Client: The target is bacterial phosphate acetyltransferase: MIKKLDQMFDALKNQDRKKLVAAWANDAHTIGAVSEAIDKGIVDGILVGDQQVIKQTCESEGIDIGKFTIMHVDSDVEAANKSVEMVANGDGDVLMKGLLSTDKYMRGILNKEYGLLPPKGILSHVTVIQNPKYHKLLVVGDVAVIPQPDLKQKVAITNYLIHAAKSLGVEKPKVAAISASEQVIADLPSSSEATILAKMSERGQIKGGIVEGPLALDLAVDKASAQVKKIDSEVAGDADCLLFPNIESGNVFYKTSTKLSDTELGAVVAGAKVPAVLSSRGDSTQTKLYSIALAALMSK

The starting minibinder is: NYFDDDEGMNELYRQALENHLENKLLDQGKTGDAQPFFDQDFSGMTEDEMVEALQDFFRSHGATISEAEARKVIRLFLAFR

Predicted structure:
């Protein structure tokens, strides 16, 4: 079981290296992140972009261009399409956004021509959080993509959280379906849907983990609180995964973690045939590396 | 960080809505792209007119969407357009 994010690097060194495809790798931030991931031994790197810009960038940054496989394209839309085609066809294991707008990147992933997203596929966001106040990693979702998930979408998100936790070495992930209270409240969708998800888990309709809910956050992560309320569940006070009922609750948790506490994280877009890394200019180098490592662990 | 970029966040939400509608078509054995529906000019339309337009969009593909589900989608689109 991986309990700290930097332990992902050692776990990946004991596996065959995954192939990362960087869509429109036309900048130093993208090339640098892929170069560091290669140096850590966690991926092989395929750069899709303008070959001349990549060459010039490697020269100015002092990066050995020989570390990469380069696939030349003439535009960012071509890079998105080519990169998606490559990973959909099995020529890459991880997709990463380069100097490409989020719109064009996601349009590529959703493009039905390539089949990267299976029929009826649901894209969602998975974050793995390291908080020094918690005794293990927390896998959380959806904090960024689906504003008001319905029950089918919540089942899909739950499966992605279970998959991510298993990729971190958790044998049977404990999923807390978050609501305002542990009381079952029929007219509160977060509560009623958490109840349904927990029963679906009990009946084997959700596999590979244990879903418990509704749970307030403190009952999910704090053993003292769970003991006071006498919640008879393995999940209470020891969750591996937090399923949020809506983007507002998930995003508040995410931003509280990143802006108001000493957390580190990695994140991926899940639901396609391969995990996809979204990089941003506000992400630290370490966050980018954790996201690449998480994606590599979750792939295949 | 796309979390800090309002246009980036709105675009993610819009694409999630498009994919959601396309999956609802597939649940009914139909295919279609939802992007053209959201690309049209809605100026001068009320929420009720947009809900009817989305129901008409589903009917034009040989499918249906309830008023409640269509209204949920339209309200999310209006919130994040």
């Amino acid at each position: 079981m991986i309990k700290k994010l930097d332990q992902m690097f050692d776990a990946l060194k004991n596996q065959d290296r995954k192939k990362l495809v960087a869509a429109w790798a036309n900048d130093a931030h993208t090339i640098g992140a892929v170069s560091e991931a290669i140096d850590k031994g966690i991926v092989d790197g395929i750069l899709v972009g303008d070959q001349q810009v990549i060459k010039q960038t490697c020269e100015s940054e002092g990066i050995d261009i020989g570390k990469f496989t380069i696939m030349h394209v003439d535009s960012d839309v071509e890079a998105a399409n080519k990169s998606v085609e490559m990973v959909a066809n099995g020529d890459g294991d991880v997709l990463m956004k380069g100097l490409l707008s989020t719109d064009k990147y996601m349009r590529g992933i959703l493009n039905k021509e390539y089949g990267l997203l299976p029929p009826k596929g649901i894209l969602s966001h998975v974050t793995v959080i390291q908080n020094p106040k918690y005794h293990k990693l927390l896998v959380v979702g959806d904090v960024a993509v689906i504003p008001q998930p319905d029950l089918k979408q919540k089942v899909a998100i739950t499966n992605y959280l279970i998959h991510a936790a298993k990729s971190l070495g958790v044998e049977k992930p404990k999923v807390a379906a978050i609501s305002a209270s542990e009381q079952v409240i029929a007219d509160l969708p977060s509560s009623s849907e958490a109840t349904i998800l927990a029963k679906m888990s009990e009946r084997g309709q959700i596999k590979g983990g244990i879903v418990e809910g509704p749970l307030a956050l403190d009952l999910a992560v704090d053993k003292a609180s769970a003991q006071v309320k006498k919640i008879d569940s393995e999940v209470a006070g020891d969750a591996d995964c937090l399923l949020f009922p809506n983007i507002e609750s998930g995003n508040v948790f995410y931003k509280t973690s990143t802006k108001l506490s000493d957390t580190e994280l990695g994140a991926v877009v899940a639901g396609a045939k391969v995990p996809a890394v979204l990089s941003s200019r506000g992400d630290s180098t370490q966050t980018k590396l954790y996201s690449i490592a998480l994606a590599a662990l979750m792939s295949k | 960080n796309y979390f800090d970029d309002d246009e980036g966040m709105n675009e993610l939400y819009r694409q999630a809505l498009e994919n959601h509608l396309e999956n609802k078509l597939l649940d009914q054995g139909k295919t279609g792209d939802a992007q053209p529906f959201f690309d049209q000019d809605f100026s001068g339309m009320t929420e009720d007119e947009m809900v009817e337009a989305l129901q008409d969009f589903f009917r034009s593909h040989g499918a249906t969407i309830s008023e409640a589900e269509a209204r949920k989608v339209i309200r999310l689109f209006l919130a994040f357009r």

Consultant: All structures and binding outcomes here are computed predictions, not laboratory measurements.

Client: The binder's L12, in helix 1, rests against target T102 and M106. Is L12->G likely to make the binder stickier?

Consultant: No, predicted binding is about the same, so the starting design remains the reference. Glycine only grazes target V145, and the binder shifts. New contacts, including a salt bridge from binder D33 to target K112, may offset the lost packing.

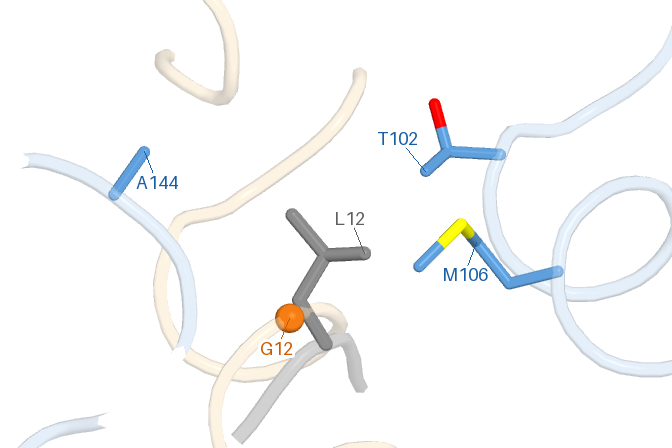
L12->G beside target T102, M106 and A144, with the old side chain gray, the new one orange and target residues blue. Here and below, any dashes link polar atoms that lie close in one sampled model; some don't hold up in repeat predictions, and the text doesn't count them.

Client: What verdict would you give Y13->L? This helix 1 tyrosine lies against target P147 and I247.

Consultant: Unfavourable; predicted binding goes down. Leucine keeps P147 but loses I247, suggesting that it covers this hydrophobic patch less well than a ring.

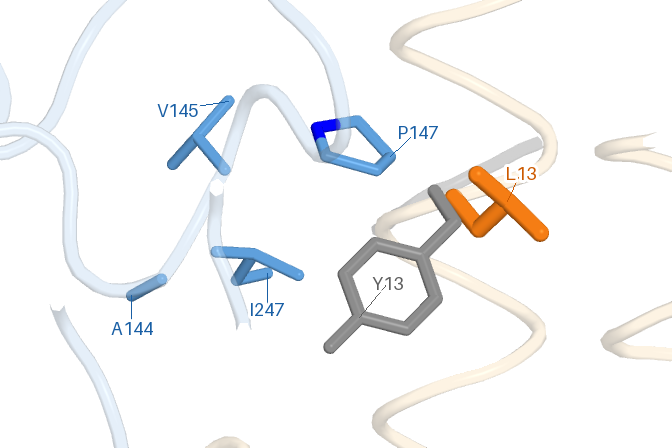
Y13->L with target A144, V145, P147 and I247.

Client: In the binder's opening loop, Y2 hydrogen-bonds to target H125 and touches A144 and L278. Is Y2->I likely to hurt?

Consultant: No, it is predicted to help, and this candidate becomes the reference. Isoleucine nestles against target H125, A144 and Y254, taking over Y254 from binder F3. A compact hydrophobic group seems to suit this spot, even without the hydrogen bond.

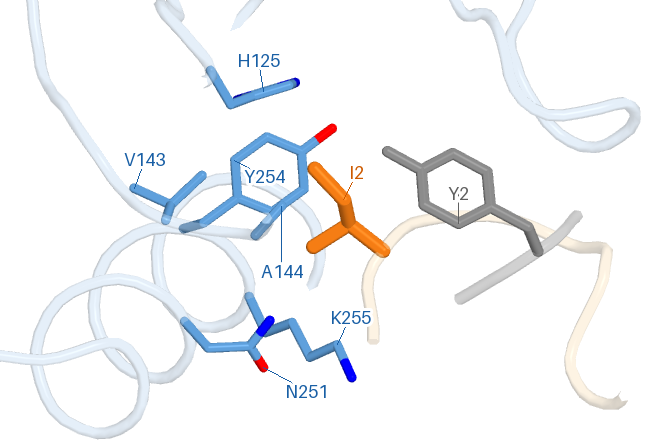
Y2->I near target H125, A144 and Y254, with the old binder overlaid on the new pose.

Client: Would E18->F/N23->T raise or lower predicted binding relative to the reference? In helix 1, E18 forms a salt bridge with target R107, while N23 hydrogen-bonds to the target backbone at K120 and G121.

Consultant: Lower it sharply, the predictions say. F18 finds no lasting partner, and T23 only brushes K120. Losing both sets of polar contacts probably matters, though their shares cannot be separated.

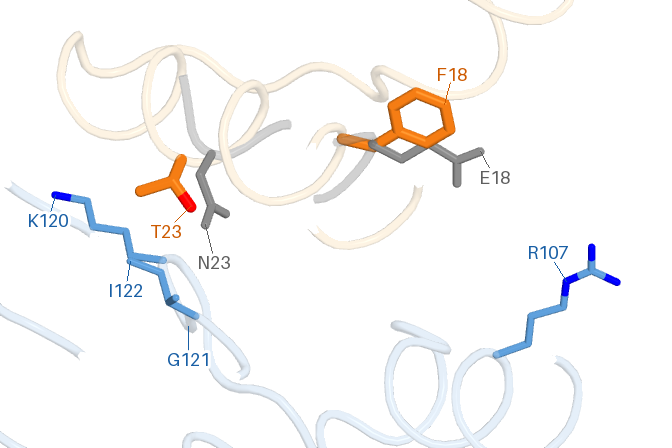
E18->F/N23->T with target R107, K120, G121 and I122.

Client: Is Q15->D/E18->Y likely to make the binder stickier? Q15, also in helix 1, hydrogen-bonds to the target backbone at D103 and R107, and E18 pairs with R107.

Consultant: No, modelled binding is essentially unchanged, and the reference stays. Y18 has no stable contact, but D15 forms a salt bridge with R107, perhaps replacing the one lost.

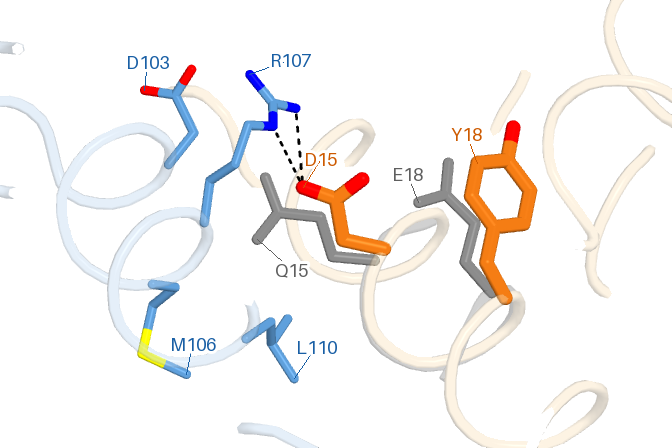
Q15->D/E18->Y with target D103, M106, R107 and L110.

Client: What is your verdict on N1->S, at the binder's tip, where asparagine just grazes target K255?

Consultant: Neutral; predicted binding is flat, so the change is not kept. Serine hydrogen-bonds to K255 through its backbone, which may be worth little at a flexible chain end.

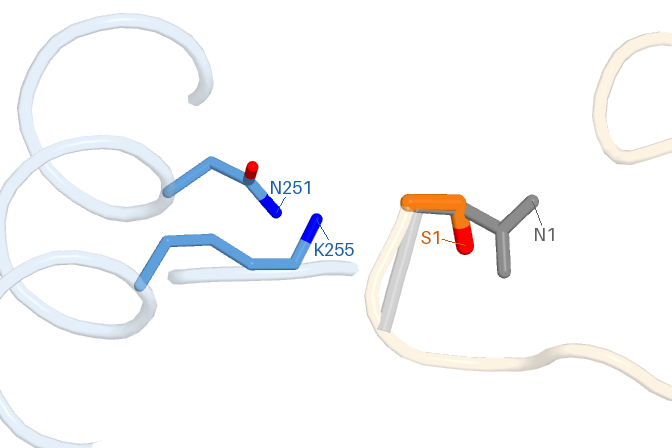
N1->S with target N251 and K255.

Client: The binder's loop residue D5 touches target S101 and T102, hydrogen-bonds to the T102 backbone and sits near the like-charged D103. Is D5->S likely to hurt?

Consultant: Yes, it is expected to. Serine holds no steady contact with the target. Aspartate's hydrogen bond and packing apparently outweigh any repulsion from D103.

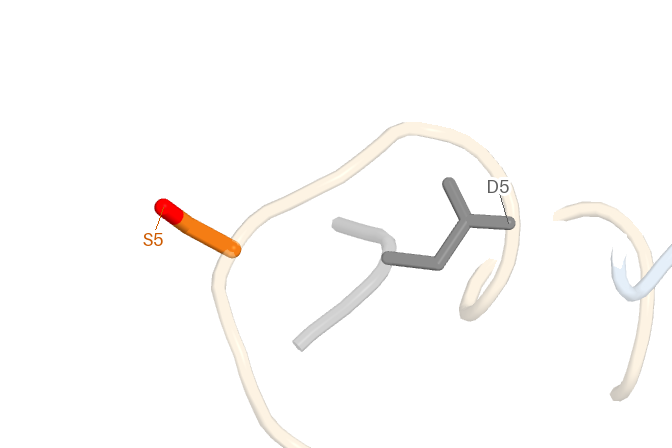
D5->S, with the old binder overlaid on the new pose and no target residue near enough to draw.

Client: Would N1->S/Y13->H raise or lower modelled binding? N1 skims target K255, and Y13 covers target P147 and I247.

Consultant: Neither, by prediction, so the reference stands. S1 hydrogen-bonds to target Y254, S280 and D283. H13 retains P147 and I247, adds target V145 and bonds to the A144 backbone. Its ring may stand in for tyrosine's, although the serine could be compensating.

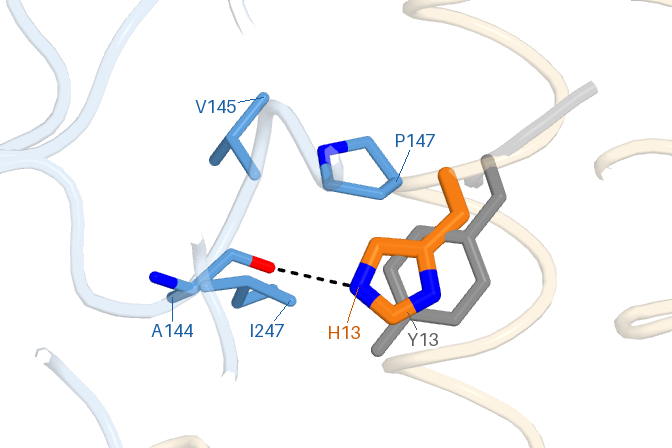
Y13->H with target A144, V145, P147 and I247.

Client: In helix 1, N19 touches target L110 and hydrogen-bonds to the G121 backbone. Is N19->Q likely to make the binder stickier?

Consultant: No, it is predicted to be less sticky. Glutamine keeps L110 but loses the G121 bond, and binder N23 loses its bond to target K120. The extra methylene probably puts the amide out of register.

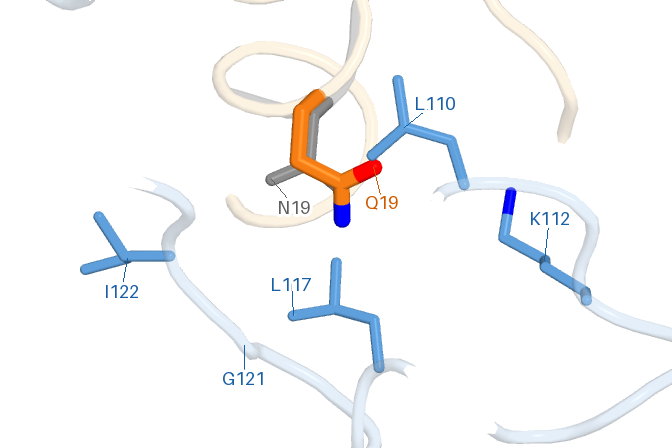
N19->Q with target L110, K112, L117, G121 and I122.

Client: How would you judge D4->Y/N19->T? The loop's D4 lies against target S280 and R281, bonding to the latter's backbone, while N19 meets target L110 and G121.

Consultant: Unfavourable; computed binding drops. Y4 has no consistent partner, and T19 only skims target L110, L117 and G121. Each change removes a hydrogen bond to the target backbone, so either could be responsible.

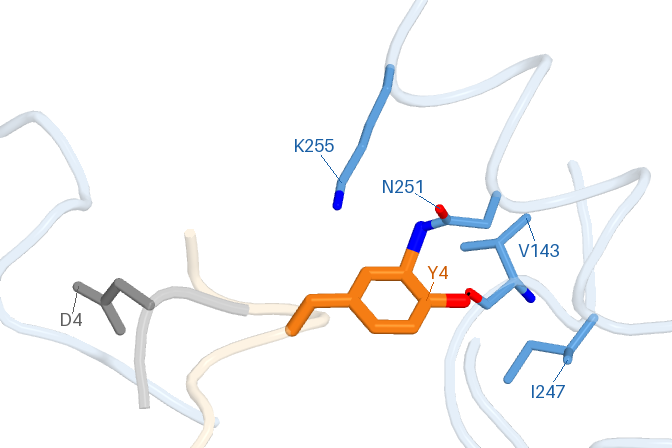
D4->Y with target V143, I247, N251 and K255, the old binder overlaid on the new pose.

Client: Is I2->P/L26->F likely to hurt? I2 sits against target H125, A144 and Y254, and L26, in helix 1, against target K120.

Consultant: Yes, the modelled interaction weakens. P2 trades H125 for target V143, F26 adds target P119, and binder N23 loses its K120 hydrogen bond. Proline may constrain the loop, or phenylalanine may disturb its polar neighbours.

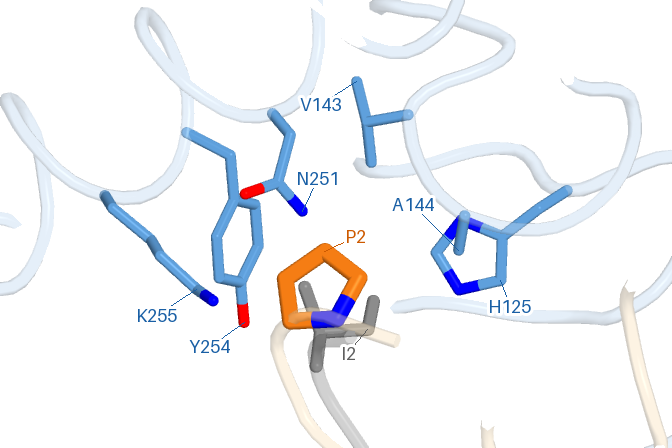
I2->P near target H125, V143, A144 and Y254.

Client: Would N23->L/F80->V raise or lower expected binding? N23 bonds to the backbone of target K120 and G121, and F80, in helix 4, leans on target P147.

Consultant: Lower it greatly, by prediction. The binder cannot be placed reliably, so no new contacts are available to explain this. Leucine cannot make asparagine's side-chain hydrogen bonds, and valine has less reach than phenylalanine; either may matter.

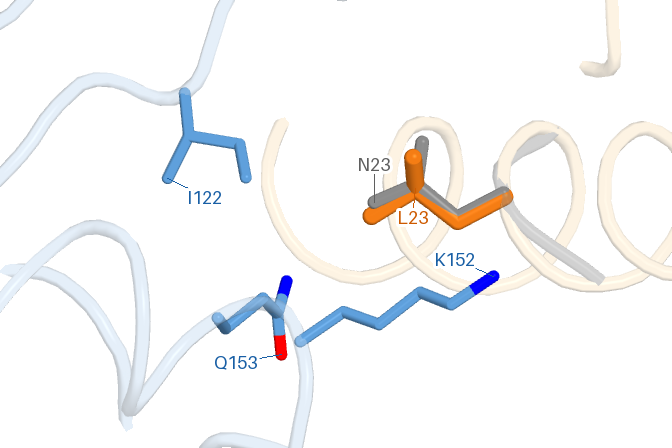
N23->L with target I122, K152 and Q153, the old binder overlaid on the new pose.

Client: In the reference, L12 touches target M106. Is L12->F likely to make the binder stickier?

Consultant: Yes, it is predicted to be stickier, and this candidate becomes the reference. Phenylalanine spans target M106 and V145, while binder Y13 gains a bond to the target's A144 backbone. Since glycine was tolerated here, leucine perhaps contributed little, whereas a ring can bridge the hydrophobic surface.

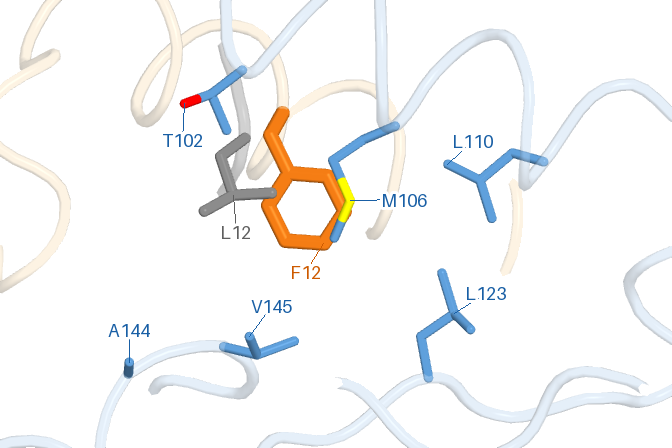
L12->F near target T102, M106, L110 and V145.

Client: What verdict does Y13->Q get? Besides that bond to target A144, Y13 now contacts V145 and P147.

Consultant: Unfavourable; expected binding falls. Glutamine preserves the hydrogen bond but loses the packing. Together with the leucine and histidine candidates, this suggests that the flat ring is what counts.

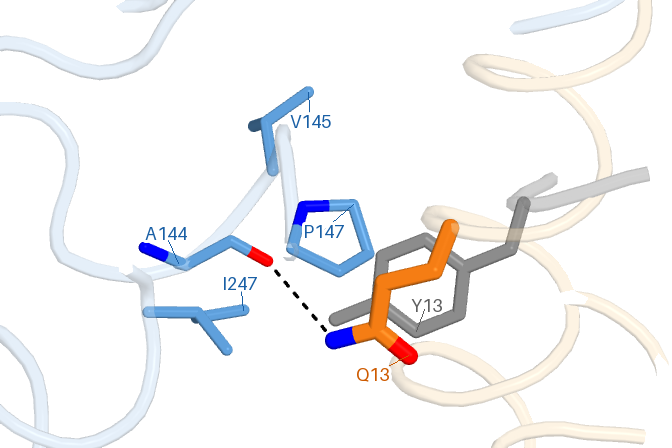
Y13->Q with target A144, V145, P147 and I247.

Client: Is F3->V/L76->K likely to hurt? The loop's F3 contacts target H125, A144, L278 and S279, and L76, in helix 4, meets target P147 and Q148.

Consultant: Yes, the predicted loss is large. V3 touches only target Y254, K76 bonds to the Q148 backbone but leaves P147, and the binder shifts. Hydrophobic packing is lost in both places, which probably explains the drop, though neither change is isolated.

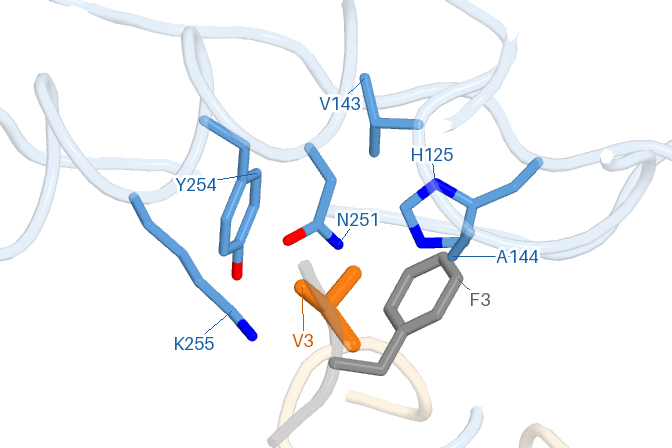
F3->V near target H125, A144 and Y254, with the old binder overlaid on the new pose.

Client: Would Q15->L/A16->I raise or lower predicted binding? Q15 bonds to the backbone of target D103 and R107, and its helix neighbour A16 scarcely reaches target L110.

Consultant: Raise it, according to the predictions, and both changes are kept. L15 lies along target D103, M106 and R107, I16 reaches target V145, and binder F12 adds target T102. Together they plausibly extend the hydrophobic patch around F12, but neither can be credited alone.

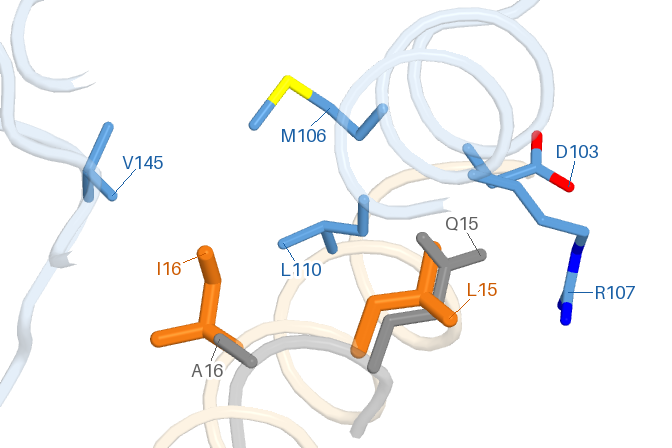
Q15->L/A16->I with target D103, M106, R107, L110 and V145.

Client: Which design is best overall?

Consultant: The one carrying Y2->I/L12->F/Q15->L/A16->I, predicted to bind far better than the start, with a confidently modelled interface: NIFDDDEGMNEFYRLILENHLENKLLDQGKTGDAQPFFDQDFSGMTEDEMVEALQDFFRSHGATISEAEARKVIRLFLAFR

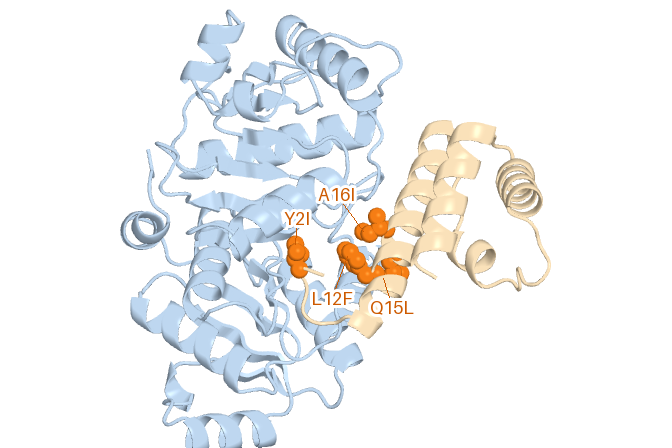
The whole final complex, with the target pale blue, the binder pale orange and side chains that differ from the start as orange spheres.

Client: What does this target want from a binder?

Consultant: The predictions favour hydrophobic packing flanked by well-placed polar groups. In the binder's opening loop, that means I2 and F3 against target H125 and A144, with D5 bonding to the target's T102 backbone. Helix 1 does best with rings at 12 and 13 and the aliphatic pair at 15 and 16, covering target M106, V145, P147 and I247.

Further along, they favour short amides at binder 19 and 23, facing the target backbone at K120 and G121, and hydrophobic residues at 76 and 80 against target P147. The evidence for 3, 15, 16, 23, 76 and 80 comes only from paired changes. The predictions argue against removing the ring at 13, lengthening the amide at 19, or swapping D5 for serine. Aromatics at binder 4 or 18 find no steady partner, so added bulk appears useful only where a hydrophobic surface is within reach.